A tryptophan in a loop near the C-terminus stood out in the binding site on RsfS, a ribosomal silencing factor from an unclassified Chloroflexota bacterium. Its broad indole ring offered a packing surface among leucines, a histidine and charged side chains. The binder was a helical protein of 71 residues. Every structure and outcome here reflects a prediction model's reading of the interface, and none was measured in a laboratory.

Target sequence: MTSIATRRGGRIDDDRPNPRPEDSPNVTEPVPAAVGAPRRDGLPKRKSRAPARELSPLALARAVVELAEDKKAADIVLLDLTGLTTLADHFVICSGGSERQLAAIADGIVEGLRTQGVRPIGREGAPASHWVLIDFGSVIAHVFTPPERDFYQLERHWGEAKTILRVQ

Starting binder: MPPEELIEALEQARAAKSLAERTYIISILRFFRKFDPPFPPYRDAIERVAAALERGSKDDIEELIRLARER

The two are predicted to dock like this:
């Protein structure tokens, strides 16, 4: 079972949690591409595969954005998480209007990066669960339907993260 | 954010197995830290639990639950 479901209070059920702290708008900060770039010196190789040409975390994240755009994903946001967490250097968060479009976006990202020698470490969720998570190590892509995106509010919860770009 | 919502998130963290579950819970912990008034032992414990979850560890969850219940 590959469900992106959260559980309440240790109970065994598939209900999503209902914490919706606020209904605030996104914090949008324009970030020039040259500013805020993560340091590359001395950083160990992340979870990428060794024989392929290594993309920087930001270059990988931008490729994810372009591939999501190619599949008509809506509301694409690229967040800079460096210095905030070790989960990833970037999140890419975007929306698809239907389960079919979620599948097309997720598959488009995976296949497009595969032609560049980059493969995901893991993939969680499914279009039927309205949230697909694709883990590339330094970058995690989150593909939601809009209602599910509004429920989880990852952008809001990571409000300390700089928004590197936003594509409407 | 009331302590009850934090305790519920921490209990979900106890059971969390997937990256998606850990990501969501870490995001709640960081949100709660940002918008709650600071209390240094509480804030430090939130950061320790978030860092542990990033490593796939459940360290310090019980301590943070205890601190949250005392408030």
């Amino acid at each position: 079972m590959t469900s992106i479901a959260t559980r309440r209070g240790g109970r065994i059920d598939d209900d999503r949690p209902n914490p919706r702290p606020e209904d605030s708008p996104n914090v949008t900060e324009p970030v020039p591409a040259a500013v805020g770039a993560p340091r590359r010196d001395g950083l160990p190789k992340r979870k990428s595969r060794a024989p392929a040409r290594e993309l920087s975390p930001l270059a990988l994240a931008r490729a994810v954005v372009e591939l999501a755009e190619d599949k008509k994903a809506a509301d694409i946001v690229l967040l800079d998480l460096t210095g905030l967490t070790t989960l990833a250097d970037h999140f890419v968060i975007c929306s698809g209007g239907s389960e079919r479009q979620l599948a097309a976006i997720a598959d488009g990202i995976v296949e497009g990066l595969r032609t560049q020698g980059v493969r995901p470490i893991g993939r969680e969720g499914a279009p039927a669960s309205h949230w697909v998570l694709i883990d590339f190590g330094s970058v995690i892509a989150h593909v939601f339907t809009p209602p599910e995106r509004d429920f989880y509010q990852l952008e809001r919860h990571w409000g300390e993260a700089k928004t590197i770009l936003r594509v409407q | 954010m009331p302590p009850e919502e934090l305790i519920e998130a921490l209990e979900q963290a106890r059971a969390a197995k997937s990256l998606a579950e850990r990501t969501y819970i870490i995001s709640i912990l960081r949100f709660f830290r940002k918008f709650d008034p600071p209390f240094p032992p509480y804030r430090d414990a939130i950061e320790r639990v978030a860092a542990a979850l990033e490593r796939g560890s459940k360290d310090d969850i019980e301590e943070l639950i205890r601190l949250a219940r005392e408030r």

The binder's second helix ran from target Glu124 and Trp131 at one end to Trp158 and Glu160 at the other, while its third helix met target Thr85 and Thr86. Each design added binder mutations to the running best, initially the starting sequence.

## Design 1: positions 1, 20 and 30

The first design combined Met1→Glu/Ala20→Leu/Arg30→Leu. Met1 had no steady contact, Ala20 lay against target Trp131 and hydrogen-bonded through its backbone to Glu124, and Arg30 touched target Trp158 and bonded to the Leu84 backbone. Per the model, the set probably impaired recognition, and it was dropped. No reliable pose emerged, so the cost could not be traced to any one mutation.

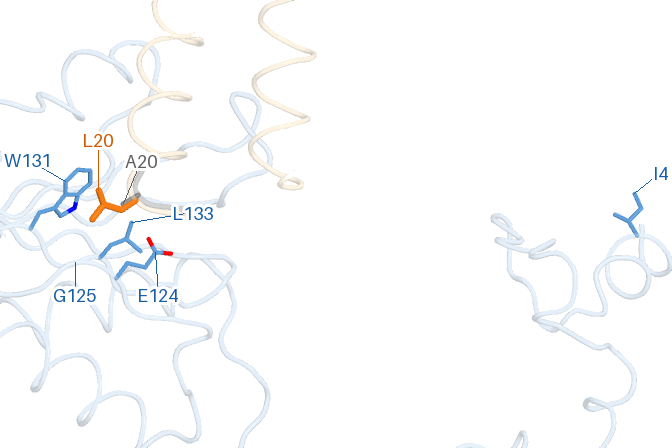
Ala20→Leu near target Glu124, Trp131 and Leu133, with the old side chain gray, the new one orange and target residues blue. These views use one predicted model apiece and draw its polar contacts as dashes; the text follows the consensus of the predictions, so the two can differ.

## Design 2: positions 23 and 54

In Thr23→Ile/Glu54→Asn, the threonine had rested on target Leu87 and Phe91, and the glutamate had hydrogen-bonded to target Thr85 and Thr86. With both mutations in the sequence, predicted affinity was lower. The binder's placement was uncertain, though the shorter, neutral asparagine may have served the target's threonines less well.

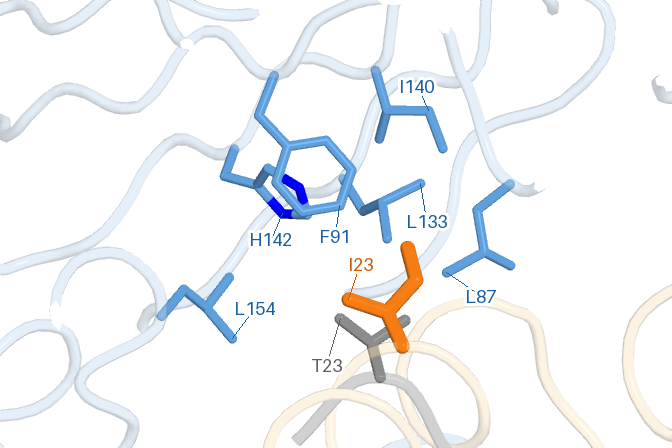
Thr23→Ile near target Leu87, Phe91 and Leu133.

## Design 3: position 24

Tyr24→Asp replaced a ring that lay against target Tyr152. Put simply, the binder was expected to stick less tightly. The model found no convincing pose, but a small, charged carboxylate was plausibly a poor substitute for an aromatic face.

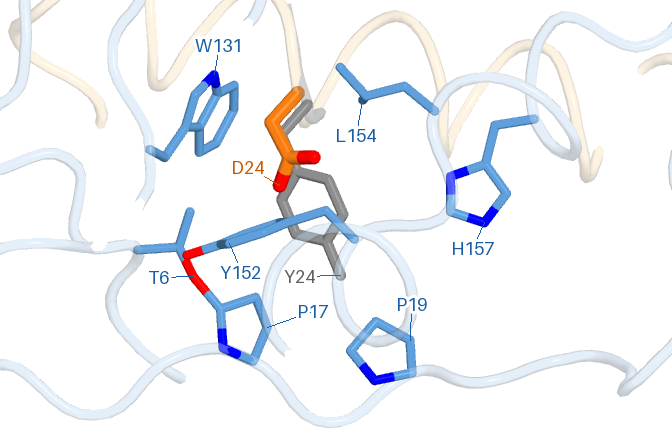
Tyr24→Asp, laid onto the earlier pose, near target Trp131, Tyr152 and Leu154.

## Design 4: positions 26 and 30

Ile26→Asn/Arg30→Lys altered two neighbors of target Trp158, of which Ile26 also touched target Leu87. The pair was predicted to underperform the running best. No dependable geometry was available, although a polar amide would seem ill suited to the hydrophobic surface that isoleucine had covered.

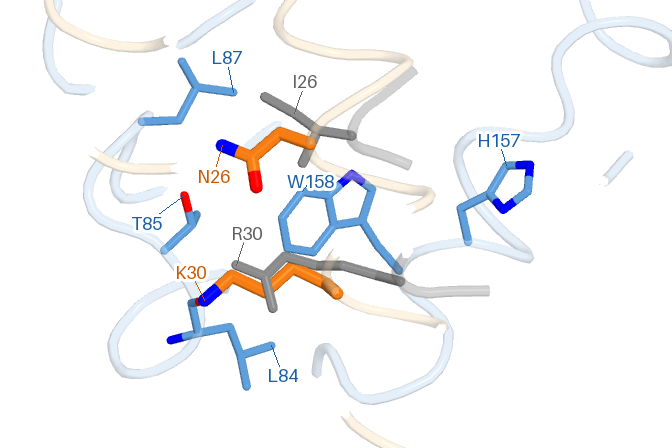
Ile26→Asn/Arg30→Lys near target Leu84, Leu87 and Trp158.

## Design 5: position 24

Tyr24→Leu put an aliphatic side chain in place of the ring against target Tyr152. According to the model, recognition probably suffered, and the pose was again unresolved. Taken with the aspartate result, this suggested that the position needed a large, flat ring and that hydrophobicity alone was insufficient.

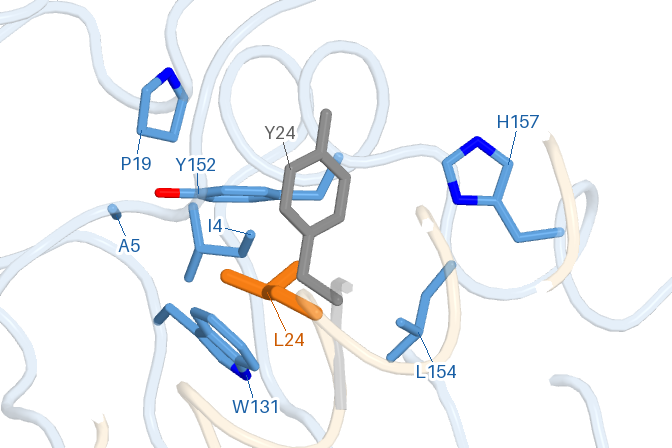
Tyr24→Leu near target Trp131, Tyr152 and Leu154.

## Design 6: positions 11 and 12

Glu11→Arg/Gln12→Asn changed first-helix residues with no lasting target contact. Once they were in place, expected affinity was about the same, as seemed reasonable so far from the interface. The pose could not be trusted, and the starting sequence remained the running best.

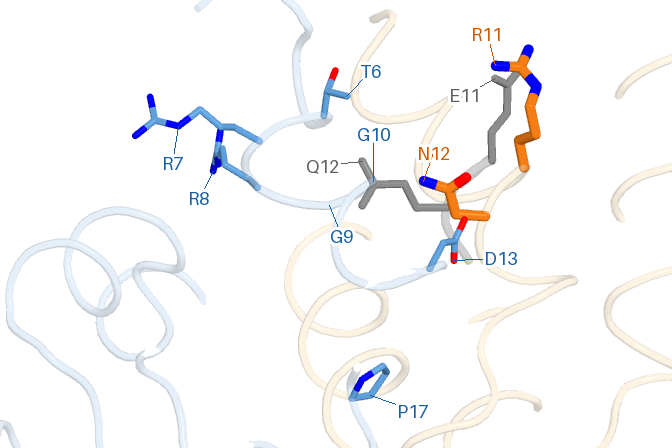
Glu11→Arg/Gln12→Asn with target Arg7, Arg8 and Asp13.

## Design 7: position 30

Arg30→His exchanged the long side chain that had touched target Trp158 and hydrogen-bonded to the Leu84 backbone. This single mutation was predicted to make the binder stick far more tightly, and it gave the new running best.

The pose shifted, and His30 lay against both Leu84 and Trp158 without the old hydrogen bond. Binder Ser27 switched its hydrogen bond from target His157 to Trp158. A compact ring probably fitted between leucine and indole better than a flexible cation had.

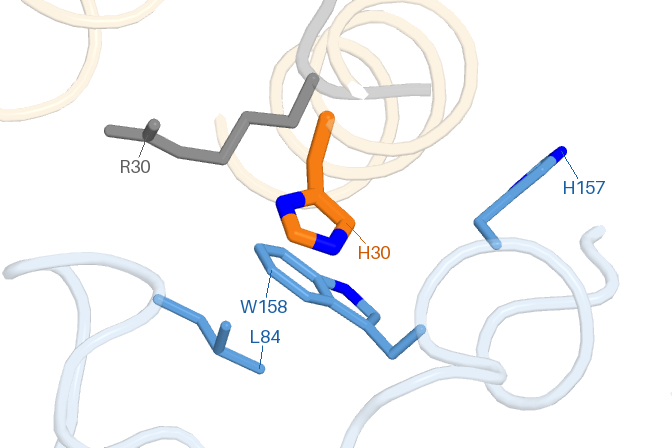
Arg30→His, with the old binder laid onto the new pose, beside target Leu84, His157 and Trp158.

## Design 8: positions 15, 18 and 21

Of the residues replaced in Ala15→Thr/Ser18→His/Glu21→Phe, only Ser18 had reached the target, grazing Glu124. The set was predicted to fall far below the running best. It yielded no credible pose, and the sparse original contacts did not explain so large a loss.

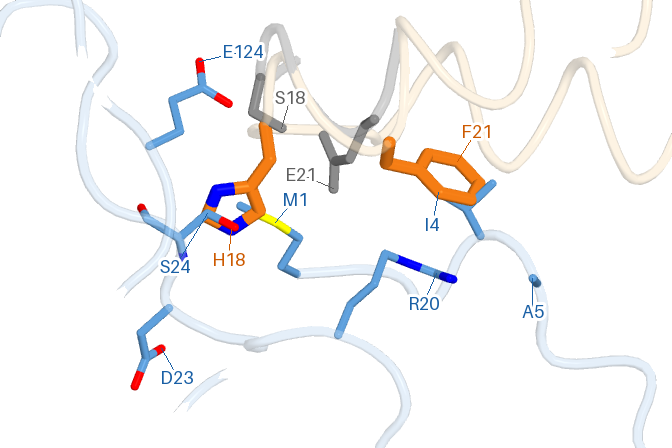
Ser18→His/Glu21→Phe, laid onto the earlier pose, near target Ile4, Arg20 and Glu124.

## Design 9: positions 12 and 31

Gln12→Pro/Phe31→Leu changed a residue outside the interface and a ring resting on target Arg156 and His157. In the model, the pair probably weakened recognition. Leu31 only brushed those partners, and Pro12 made no steady contact. Either the reduced packing or a proline disturbing the first helix could have been responsible.

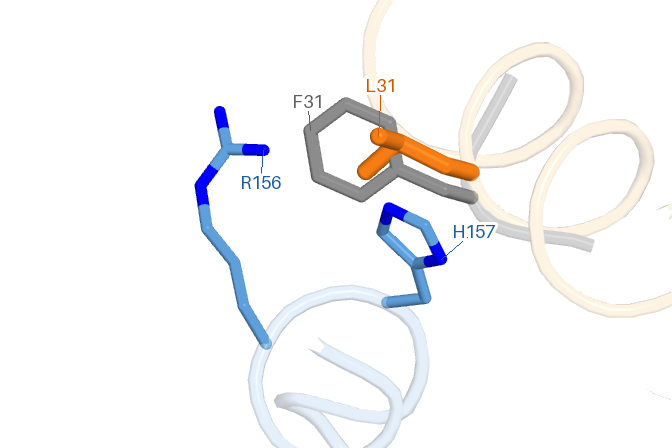
Phe31→Leu beside target Arg156 and His157.

## Design 10: position 31

Phe31→Asp placed a carboxylate where the ring had met target Arg156 and His157. With it in the sequence, computed affinity was higher, and the mutation was carried forward.

Asp31 formed a salt bridge with Arg156 and a hydrogen bond to His157. In the adjusted pose, binder His30 bonded to target Glu160, and binder Lys34 to the His157 backbone. This basic patch apparently preferred a complementary charge to the nonpolar cover of phenylalanine or leucine.

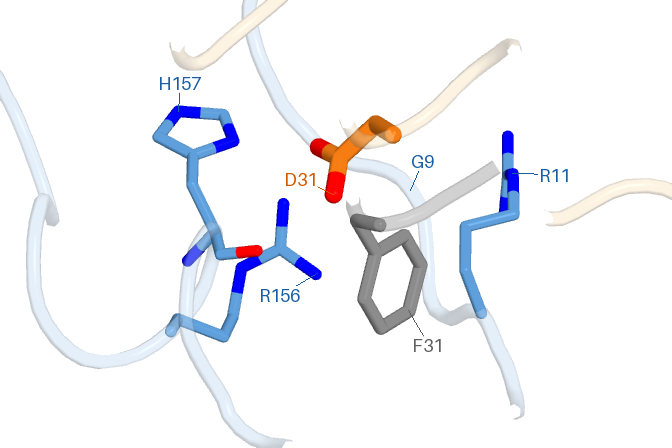
Phe31→Asp beside target Arg156 and His157.

## Design 11: positions 11 and 24

Glu11→Gln/Tyr24→Trp altered a noncontacting residue and enlarged the ring against target Tyr152. In short, the binder was expected to stick about as before, and neither mutation was kept. Trp24 retained the Tyr152 contact, and binder Ala20 gained one with target Leu133. A different aromatic thus seemed tolerable where aspartate and leucine had not been.

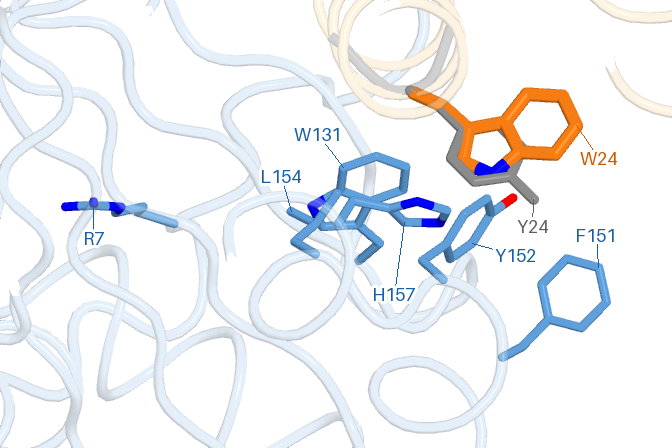
Tyr24→Trp near target Phe151, Tyr152 and Leu154.

## Design 12: position 5

Glu5→Ser changed a first-helix residue that had no consistent partner on the target. It was predicted to underperform the running best. The pose moved, but serine made no steady contact either, leaving the result unexplained by the interface.

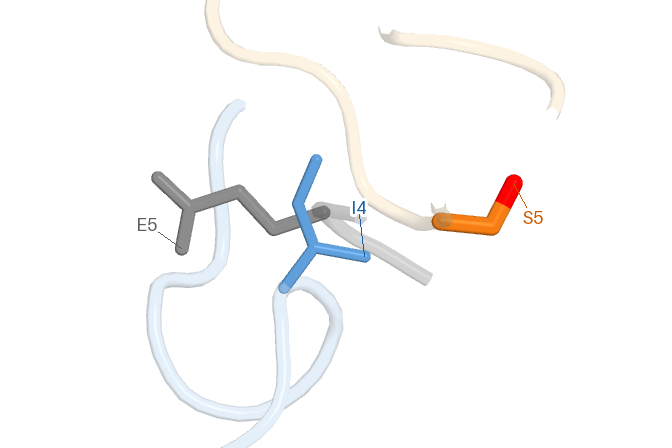
Glu5→Ser, with the old binder laid onto the new pose, and target Ile4.

## Design 13: positions 9 and 20

In Ala9→Val/Ala20→Gln, Ala9 had been clear of the target, while Ala20 had touched target Trp131 and bonded through its backbone to Glu124. Per the model, the pair probably enhanced recognition, and both joined the running best.

Gln20 kept those contacts, added packing against Glu124 and Leu133, and hydrogen-bonded to the Trp131 backbone. Val9 touched target Ile4. Binder Glu54 gained a bond to the target's Thr86 backbone, while binder Lys34 lost a salt bridge to Glu160. Glutamine's reach to the strand backbone was a plausible benefit, although its effect was not separated from valine's.

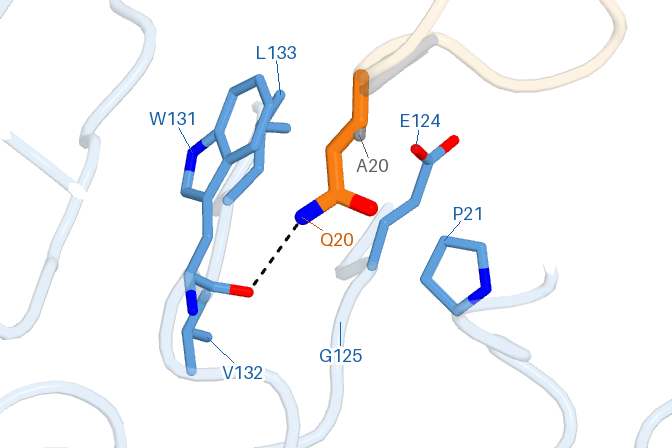
Ala20→Gln among target Glu124, Trp131 and Leu133.

## Design 14: positions 20, 32 and 54

Gln20→Arg/Phe32→Ile/Glu54→Tyr replaced the partners of target Trp131, Ile4 and the Thr85–Thr86 pair, respectively. Once all three were present, predicted affinity was far lower.

Arg20 preserved glutamine's contacts and also reached target Gly125 and Ser129, while Ile32 lost Ile4. Tyr54 left the threonines for target Leu87 and Asp135. Binder Ile26 came away from target Trp158, and His30 from Leu84. The new contacts probably could not repay the disruption around these loops.

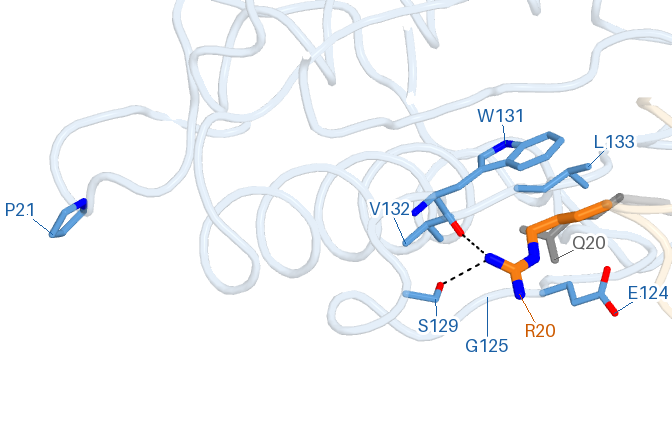
Gln20→Arg near target Glu124, Ser129 and Trp131.

## Design 15: positions 28 and 32

Ile28→Val/Phe32→Trp changed two residues that leaned on target Ile4. The modelled binder stuck about as tightly as before, and the running best stood. Val28 now touched target His157, and Trp32 had no steady partner, suggesting that contact with the target's N-terminus mattered little.

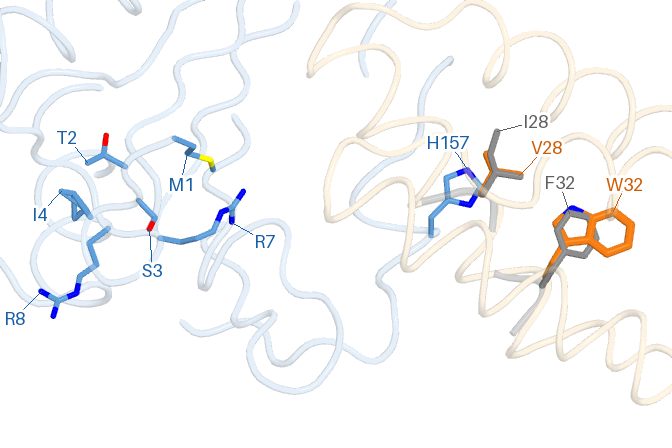
Ile28→Val/Phe32→Trp near target Ile4, Arg7 and His157.

## Design 16: positions 17, 18 and 32

Lys17→Thr/Ser18→Thr/Phe32→Trp changed two loop residues, of which only Ser18 skimmed target Glu124, along with the phenylalanine on target Ile4. The set was predicted to outperform the running best and replaced it.

Thr18 still only grazed Glu124, Thr17 and Trp32 made no steady contact, and binder Glu54 lost its bond to the target's Thr86 backbone. The contacts did not account for the gain. The threonines may have steadied the loop leading into the second helix.

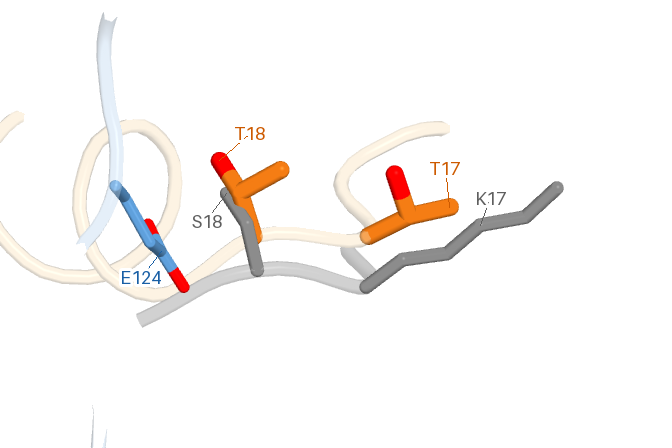
Lys17→Thr/Ser18→Thr beside target Glu124.

## Design 17: positions 19, 27 and 30

In Leu19→Ile/Ser27→Ala/His30→Tyr, Leu19 had lain on target Leu133 and Asp135, Ser27 had hydrogen-bonded to target Trp158, and His30 had touched Leu84 and Trp158. By the model's account, recognition was probably much impaired.

Ile19 kept leucine's contacts and added packing on Glu124. Ala27 could not make the hydrogen bond, and Tyr30 touched Trp158 but no longer Leu84. These losses around the tryptophan were the likeliest cause, though neither was tested alone.

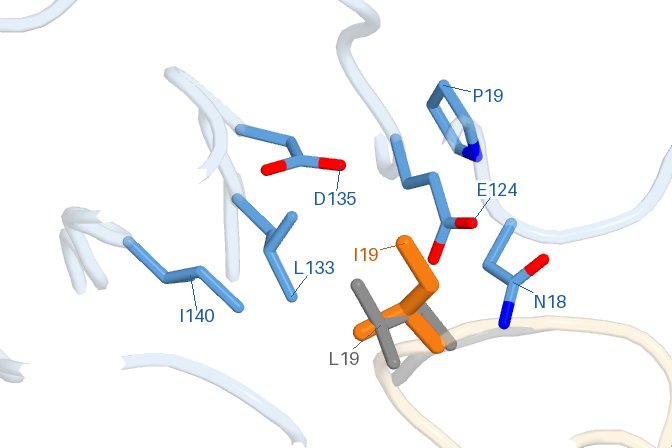
Leu19→Ile, with the old binder laid onto the new pose, near target Glu124, Leu133 and Asp135.

## Design 18: positions 20, 26 and 30

Gln20→His/Ile26→Leu/His30→Leu replaced the glutamine at target Trp131 and two residues resting on target Trp158. With these in the sequence, expected affinity dropped steeply.

His20 retained glutamine's contacts and added a hydrogen bond to Glu124, and Leu26 still met target Leu87 and Trp158. Leu30, like tyrosine before it, lost Leu84. The recurrence pointed toward position 30, although the accompanying mutations left that uncertain.

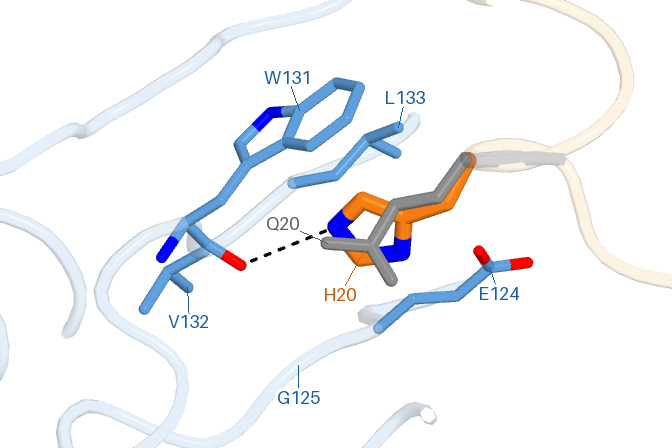
Gln20→His, with the old binder laid onto the new pose, near target Glu124, Trp131 and Leu133.

## Design 19: positions 24 and 54

Tyr24→Trp/Glu54→Gln changed the ring on target Tyr152 and the carboxylate bonded to target Thr85 and Thr86. Put simply, the binder was predicted to hold less tightly.

Trp24 touched target Phe151 as well as Tyr152, and Gln54 still bonded to both threonines, so lost hydrogen bonds offered no explanation. Since Trp24 had seemed harmless earlier, removing the charge at 54 was the more likely cause, as a neutral amide generally accepts weaker hydrogen bonds than a carboxylate.

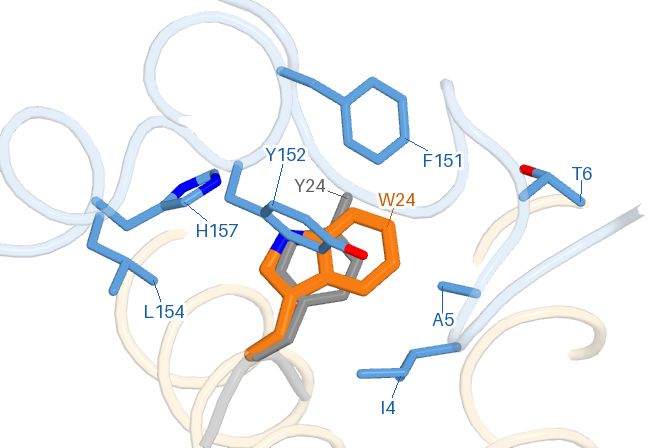
Tyr24→Trp, with the old binder laid onto the new pose, near target Phe151, Tyr152 and Leu154.

## The overall best

Design 16 was the best overall, carrying Ala9→Val/Lys17→Thr/Ser18→Thr/Ala20→Gln/Arg30→His/Phe31→Asp/Phe32→Trp. It was predicted to bind far better than the start, with a confidently modelled interface.

Final binder: MPPEELIEVLEQARAATTLQERTYIISILHDWRKFDPPFPPYRDAIERVAAALERGSKDDIEELIRLARER

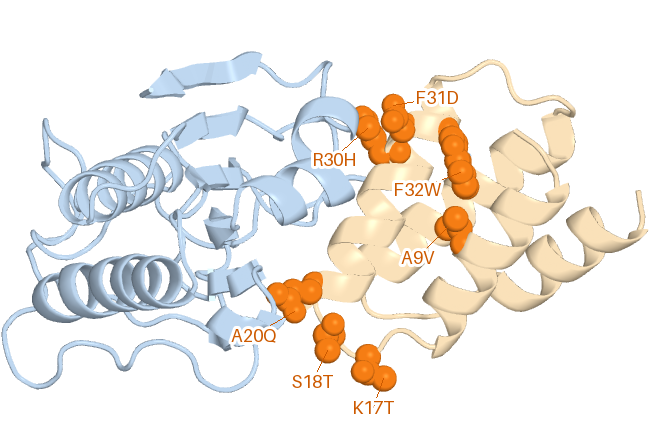
The final complex, with the target pale blue, the binder pale orange and the side chains that differ from the start as orange spheres.

## What the target wanted

The predictions favored a second helix fitted closely around target Trp158, with histidine at binder position 30 spanning Leu84 and the indole, and aspartate at 31 pairing with target Arg156 and His157. These were the only gains isolated by single mutations. Nearby, the best design kept hydrophobic Ile26 against target Leu87 and Trp158, a Ser27 hydroxyl bonded to Trp158, and Lys34 against Glu160.

Farther along, the predictions favored an aromatic ring at binder position 24 against target Tyr152 and, less certainly, glutamine at 20 reaching the Trp131 backbone. Binder Leu19 covered target Leu133, its backbone bonded to Glu124, and Thr23 rested on Phe91. From the third helix, glutamate at 54 appeared the preferred partner for target Thr85 and Thr86.

The predictions argued against aspartate or leucine at 24 and serine at 5. Every design that replaced His30 or Glu54 also fared worse, though always alongside other mutations. Extra contacts elsewhere did not rescue the predicted binding of designs that loosened the fit around target Leu84 and Trp158.